Researcher: The target is the muscle-like fatty acid-binding protein from Schistocerca.

Target sequence: MSLEECVGLRYKLEKAADDNFDEIMGALGVNYVLRKLGNLVTPVMELLRDGDEWTVKVTMVVLNTVTTFRLGQEFDNVTPDGRRVKTTVTREGNKLFIVERGDKVFKSVLEFSPEELVTVGELDNIVCRRRYKVIK

Starting binder: SVSEKAMRRVIKRSFGENISEKDLELPLEIHKNFEKENGPKVFAEVEGMGKTEDQVAVVFLKKMLMKIASAQ

Structure prediction before any mutation:
Amino acid sequence: MSLEECVGLRYKLEKAADDNFDEIMGALGVNYVLRKLGNLVTPVMELLRDGDEWTVKVTMVVLNTVTTFRLGQEFDNVTPDGRRVKTTVTREGNKLFIVERGDKVFKSVLEFSPEELVTVGELDNIVCRRRYKVIK
Amino acid sequence: SVSEKAMRRVIKRSFGENISEKDLELPLEIHKNFEKENGPKVFAEVEGMGKTEDQVAVVFLKKMLMKIASAQ
């Protein structure tokens, strides 16, 4: 299955226990009370493409974050929480590999299919795997 | 400050109008804590913009969500 077949599909987080998301939020400095909100929300992800520009859109309730990039081209980015990072996104088949380099290195793999999106995020020695299901 | 009533309206609109009162308790409590720590900064950011009370509540909700969005 190609990554292009997944453009425009909307993927909603399927909540699961013991995915280490709370620990990732902790490592990013999210305080205890706010981490409870993070465990409550179920983001929707969408992959878009316009020529050589790819966009990952993450919708969290009323918040929409949009990150646009060209594969293999490092860009300066400010994370939603205000950290300045340098980001590079590469592709292998139906996978996007994202590296955010700031005070810490946050690595992510997004594996797209017509039925689901699986994300694996890594920060320090914490690995967080989450599954999103295609929604209407 | 943002009234609890305004935040309730925004949470219901954002999470779904059929959310139970029990399920509203957590995000309301989270907001109260967040506003205590961050309120002056947020109110300074929106000063003079003519926002309604509900629009200010949306700004607070977005700020709370932005803190966790980077973990996605």

Modeller: All structures and binding changes here come from a model's predictions of each variant's interface, not from measurements.

Researcher: What does I68L do to the starting binder?

Modeller: It is computed to be unfavorable, so I68 stays. In the binder's third helix, leucine still meets the target's L37, G38 and M60 but trades M25 for L34, while binder L65 loses target L37. The two side chains are equal in size, so shape probably matters here.

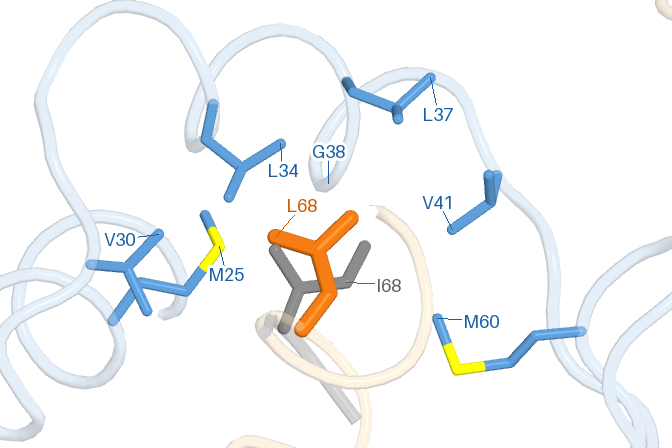
Binder mutation I68L, with the old side chain gray, the new one orange, and target residues including M25, L34, L37 and M60 blue. Each close-up shows one of several predicted models, with close polar atoms joined by dashes; the discussion ignores those that don't recur across predictions.

Researcher: And Q72F, at the binder's C-terminus?

Modeller: That mutation is computed to be favorable and gives us the working design. Glutamine touches the target's F21, P43 and M60 and hydrogen-bonds to R130. Phenylalanine gives up the bond, keeps the other contacts and adds target L13 and V41. An aromatic ring seems to fill this nonpolar pocket better.

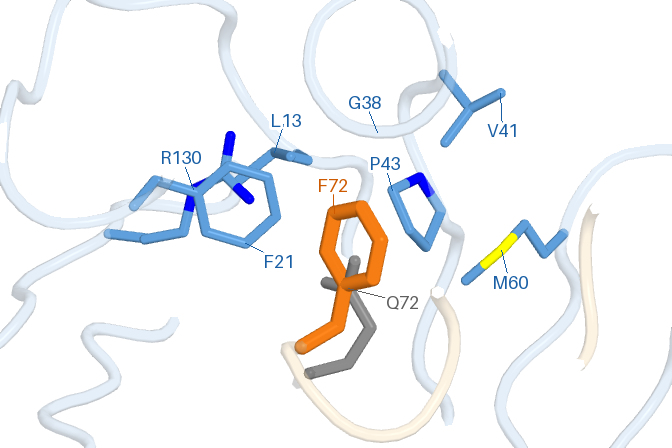
Q72F among target L13, F21, V41, P43, M60 and R130.

Researcher: What about adding K62M+S70W?

Modeller: The pair is computed to be strongly unfavorable and is dropped. In the working design's third helix, K62 lies against target V62, and S70 hydrogen-bonds to target D81. The variant cannot be placed reliably, so there are no new contacts to interpret.

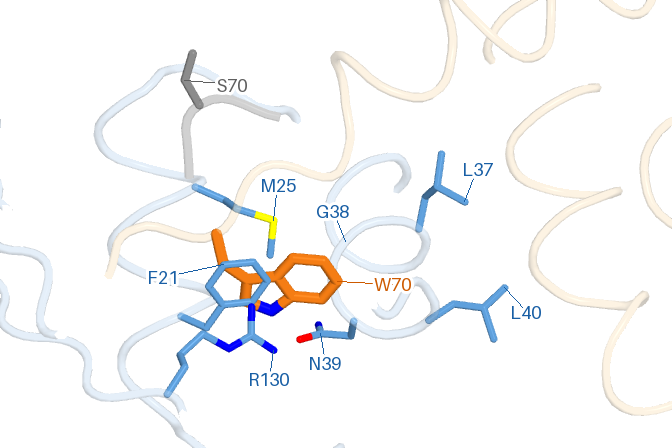
S70W, overlaid on the earlier design's pose, near target F21, M25, L37 and R130.

Researcher: How does M66Q fare, in the third helix?

Modeller: It is computed to be about neutral, leaving the working design as it is. Glutamine retains methionine's contact with target L63, loses target P80 and makes a backbone-to-backbone hydrogen bond with target D81. Gain and loss may cancel.

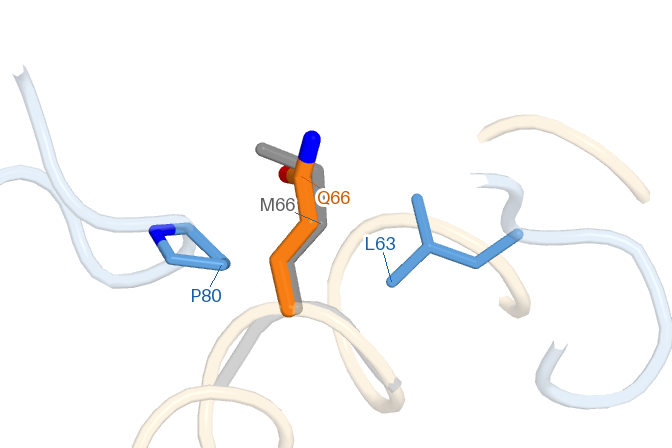
M66Q beside target L63 and P80.

Researcher: And D23N+M66Q?

Modeller: Together they are computed to be favorable, and both join the working design. Q66 behaves as before. In the binder's second helix, D23 has no stable partner, whereas N23 rests on target L40. Since M66Q alone changes little, D23N appears to make the difference, perhaps because an uncharged amide sits more easily beside leucine.

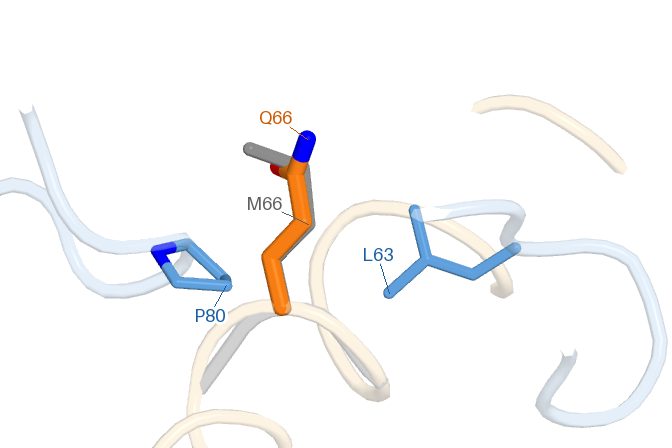
M66Q, from D23N+M66Q, with target L63 and P80.

Researcher: What happens with L65Y?

Modeller: This design is computed to be strongly unfavorable, so L65 remains. From the third helix, leucine contacts the target's L37, M60, V61 and L63. Tyrosine loses M60 and reaches target V41 and V62, while binder F15, I30 and I68 lose target V41, L34 and M60, respectively. The larger ring may disturb the surrounding fit.

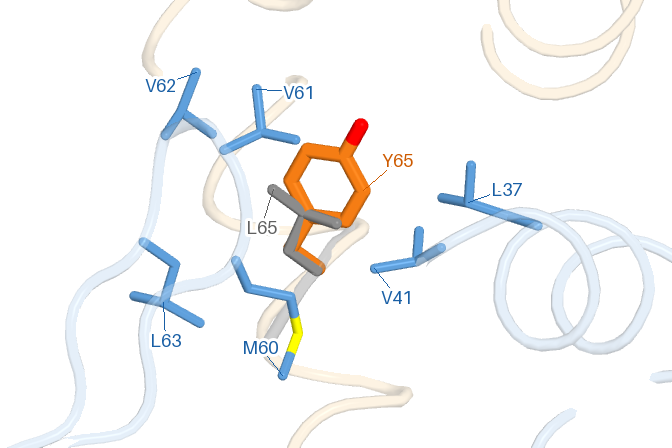
L65Y among target L37, V41, M60, V61, V62 and L63.

Researcher: And L65Y+S70K?

Modeller: It too is computed to be highly unfavorable, and neither mutation is kept. Y65 makes the same contacts as it does alone. In place of serine's hydrogen bond, K70 forms a salt bridge with target D81 and bonds to the backbone of target L28, but it also approaches the target's like-charged R83. The new bonds apparently cannot offset the tyrosine.

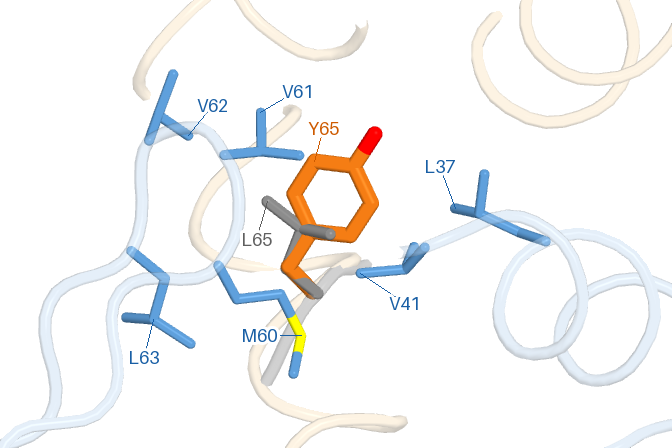
L65Y, from L65Y+S70K, near target L37, V41, M60 and L63.

Researcher: How does L26Y+K62H compare with the working design?

Modeller: The combination is computed to be very unfavorable and is discarded. In the second helix, Y26 touches target K36 just as leucine does. H62 keeps lysine's contact with target V62 and adds target L63, while binder N33 loses target V33. Such modest shifts do not explain so large a drop, and neither mutation can be singled out.

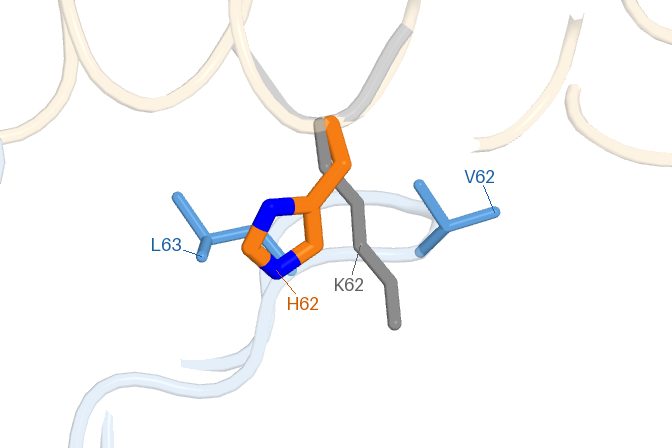
K62H, from L26Y+K62H, beside target V62 and L63.

Researcher: What about L65Y+S70I?

Modeller: Again the design is computed to be strongly unfavorable and is set aside. I70 exchanges serine's hydrogen bond for contacts with the target's F21, M25, L28 and D81, while Y65 still misses target M60. Tyrosine is the likely shared problem, so the L65Y designs say little about position 70 itself.

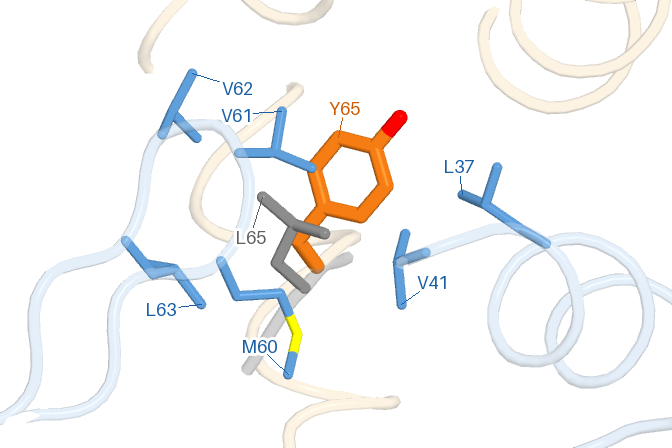
L65Y, from L65Y+S70I, with target L37, V41, M60, V61 and L63.

Researcher: What does N33S+I68V do?

Modeller: Its effect is computed to be roughly neutral, so the working design keeps N33 and I68. In the second helix, serine loses asparagine's contact with target V33. Valine holds on to target L34 and G38, gives up L37 and M60, and picks up M25. Meanwhile, binder M64 reaches target L37 and binder S70 bonds to the backbone of target D81, which may make up for the losses.

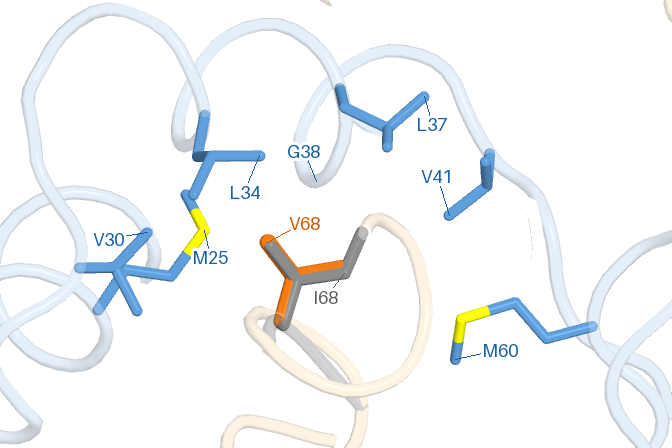
I68V, from N33S+I68V, among target M25, L34, L37, G38 and M60.

Researcher: And I68Y+A71V, both in the third helix?

Modeller: These are computed to be highly unfavorable together, and neither is retained. Tyrosine trades isoleucine's contact with target G38 for F21. Where A71 touches only target F21, valine also meets I24, M25 and F106, and its backbone bonds to R130. However, binder I30, N33 and M64 lose target K36, V33 and L34, respectively. The added bulk may push the binder out of its fit along that target helix.

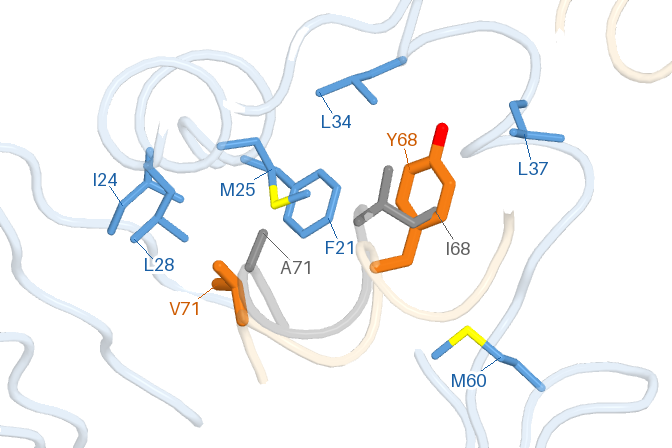
I68Y+A71V near target F21, I24, M25, L34, L37 and M60.

Researcher: What comes of L26E+A69V?

Modeller: Binding is computed to be essentially unchanged, and the working design stands. Glutamate at 26 touches target L40 instead of K36. In the third helix, V69 keeps alanine's contacts with target M60 and P80 and adds V58 and L63. There seems to be room for valine, though one mutation could be masking the other's effect.

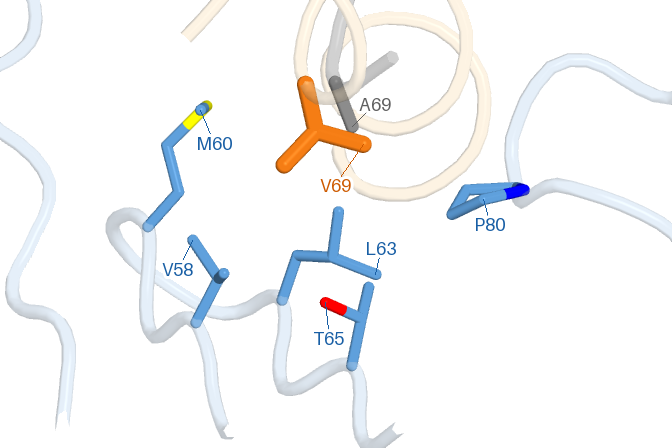
A69V, from L26E+A69V, with target V58, M60, L63 and P80.

Researcher: How about L61S?

Modeller: That single mutation is computed to be strongly unfavorable, so L61 stays. Leucine rests against target V62 from the third helix, and with serine the model finds no dependable placement for the binder. This suggests that the nonpolar side chain matters, either for that contact or for supporting the binder's own helix.

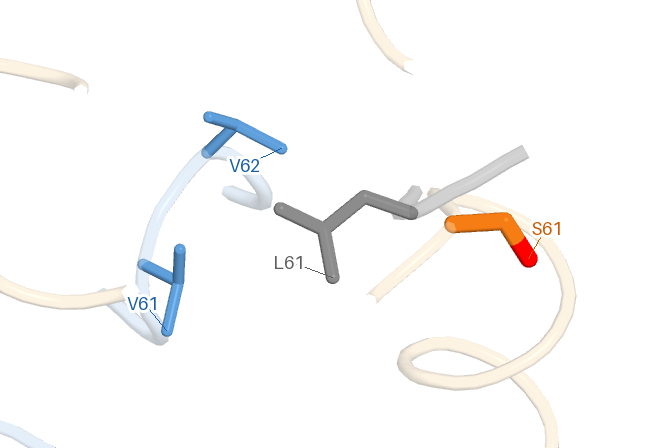
L61S beside target V61 and V62.

Researcher: What happens with F15L+F72M?

Modeller: The pair is computed to be very unfavorable, and both phenylalanines remain. In the first helix, F15 touches target L40, V41 and V61, but leucine reaches only V61. M72 retains target F21, P43 and M60 while losing L13, G38 and V41. Both replacements are nonpolar, so the cost probably comes from losing the size and shape of one or both rings.

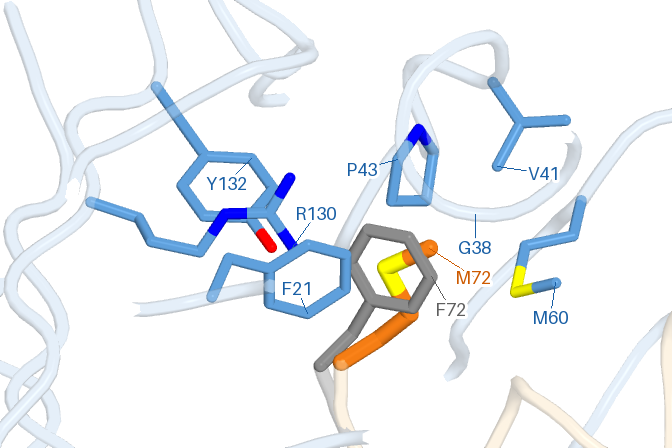
F72M, from F15L+F72M, among target F21, G38, V41, P43 and M60.

Researcher: And I30M+F72N?

Modeller: This is also computed to be strongly unfavorable and is not carried forward. In the second helix, M30 keeps isoleucine's contacts with target V33, L34 and L37 but loses K36. N72 hydrogen-bonds to target R130 and gives up all of phenylalanine's nonpolar contacts. The vacated pocket is a plausible cause, although I30M may contribute.

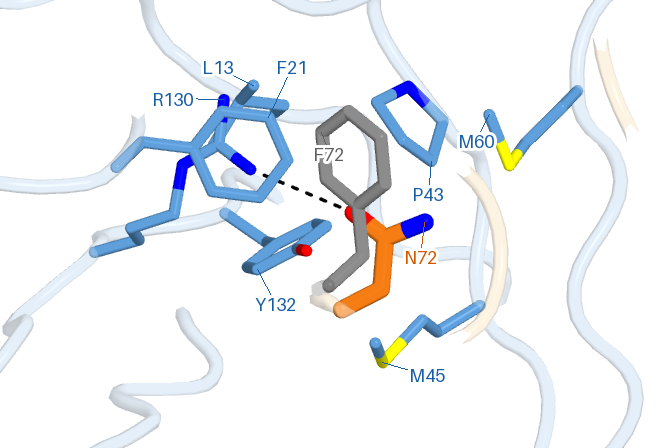
F72N, from I30M+F72N, near target L13, F21, P43, M60 and R130.

Researcher: What does P27L+I68V do?

Modeller: It is computed to be strongly favorable, and both mutations enter the working design. L27 touches target L40, as proline does. V68 again trades target L37 and M60 for M25, with binder M64 reaching target L37 and binder S70 bonding to the backbone of target D81. Replacing proline may steady the second helix, and the neutral result for N33S+I68V hints that P27L matters. Still, neither mutation appears alone, so the gain belongs to the pair.

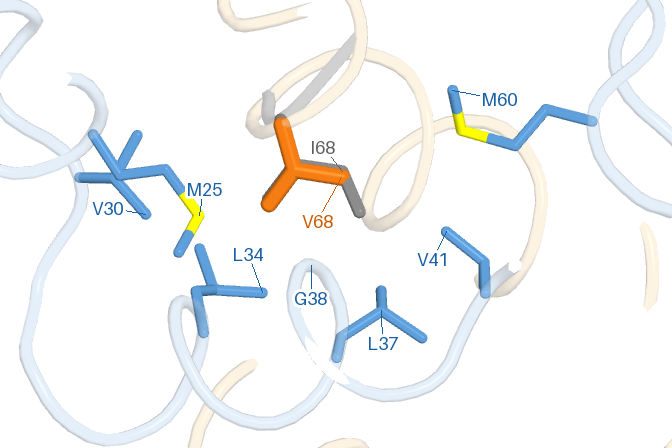
I68V, from P27L+I68V, among target M25, L34, L37, G38 and M60.

Researcher: Which design is best overall?

Modeller: The one carrying D23N+P27L+M66Q+I68V+Q72F. It is computed to be far more favorable than the starting binder, and its interface is predicted with confidence.

Final binder: SVSEKAMRRVIKRSFGENISEKNLELLLEIHKNFEKENGPKVFAEVEGMGKTEDQVAVVFLKKMLQKVASAF

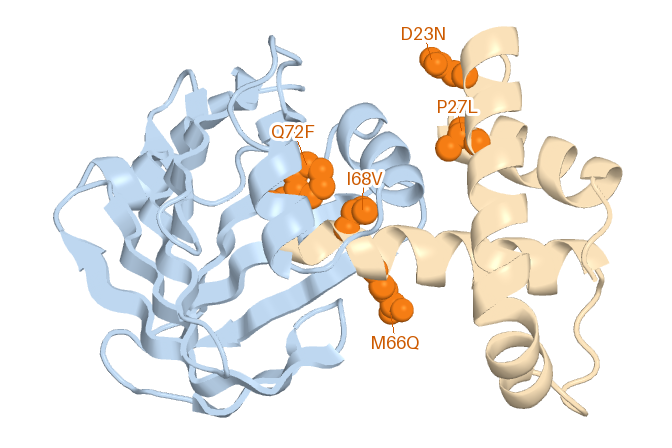
The final complex, with the target pale blue, the binder pale orange and the side chains that differ from the start as orange spheres.

Researcher: So what does this target want from a binder?

Modeller: The predictions favor a largely nonpolar interface built around the binder's third helix and C-terminus. That means phenylalanine at 72 in the pocket lined by target L13, F21, V41, P43 and M60, leucine at 61 and 65, and a compact, beta-branched isoleucine or valine at 68. Binder Q66 and S70 supply hydrogen bonds to target D81. Beside target L40, the best design has uncharged asparagine at 23 and leucine at 27, while binder F15 and I30 extend the nonpolar surface.

The predictions argue against serine at 61, tyrosine at 65 and leucine at 68. With less certainty, because those mutations come in pairs, they also discourage replacing binder K62 or the rings at 15 and 72, and enlarging 68 and 71 together. Side chains that fit without displacing their neighbours appear to matter more than extra contacts or hydrogen bonds.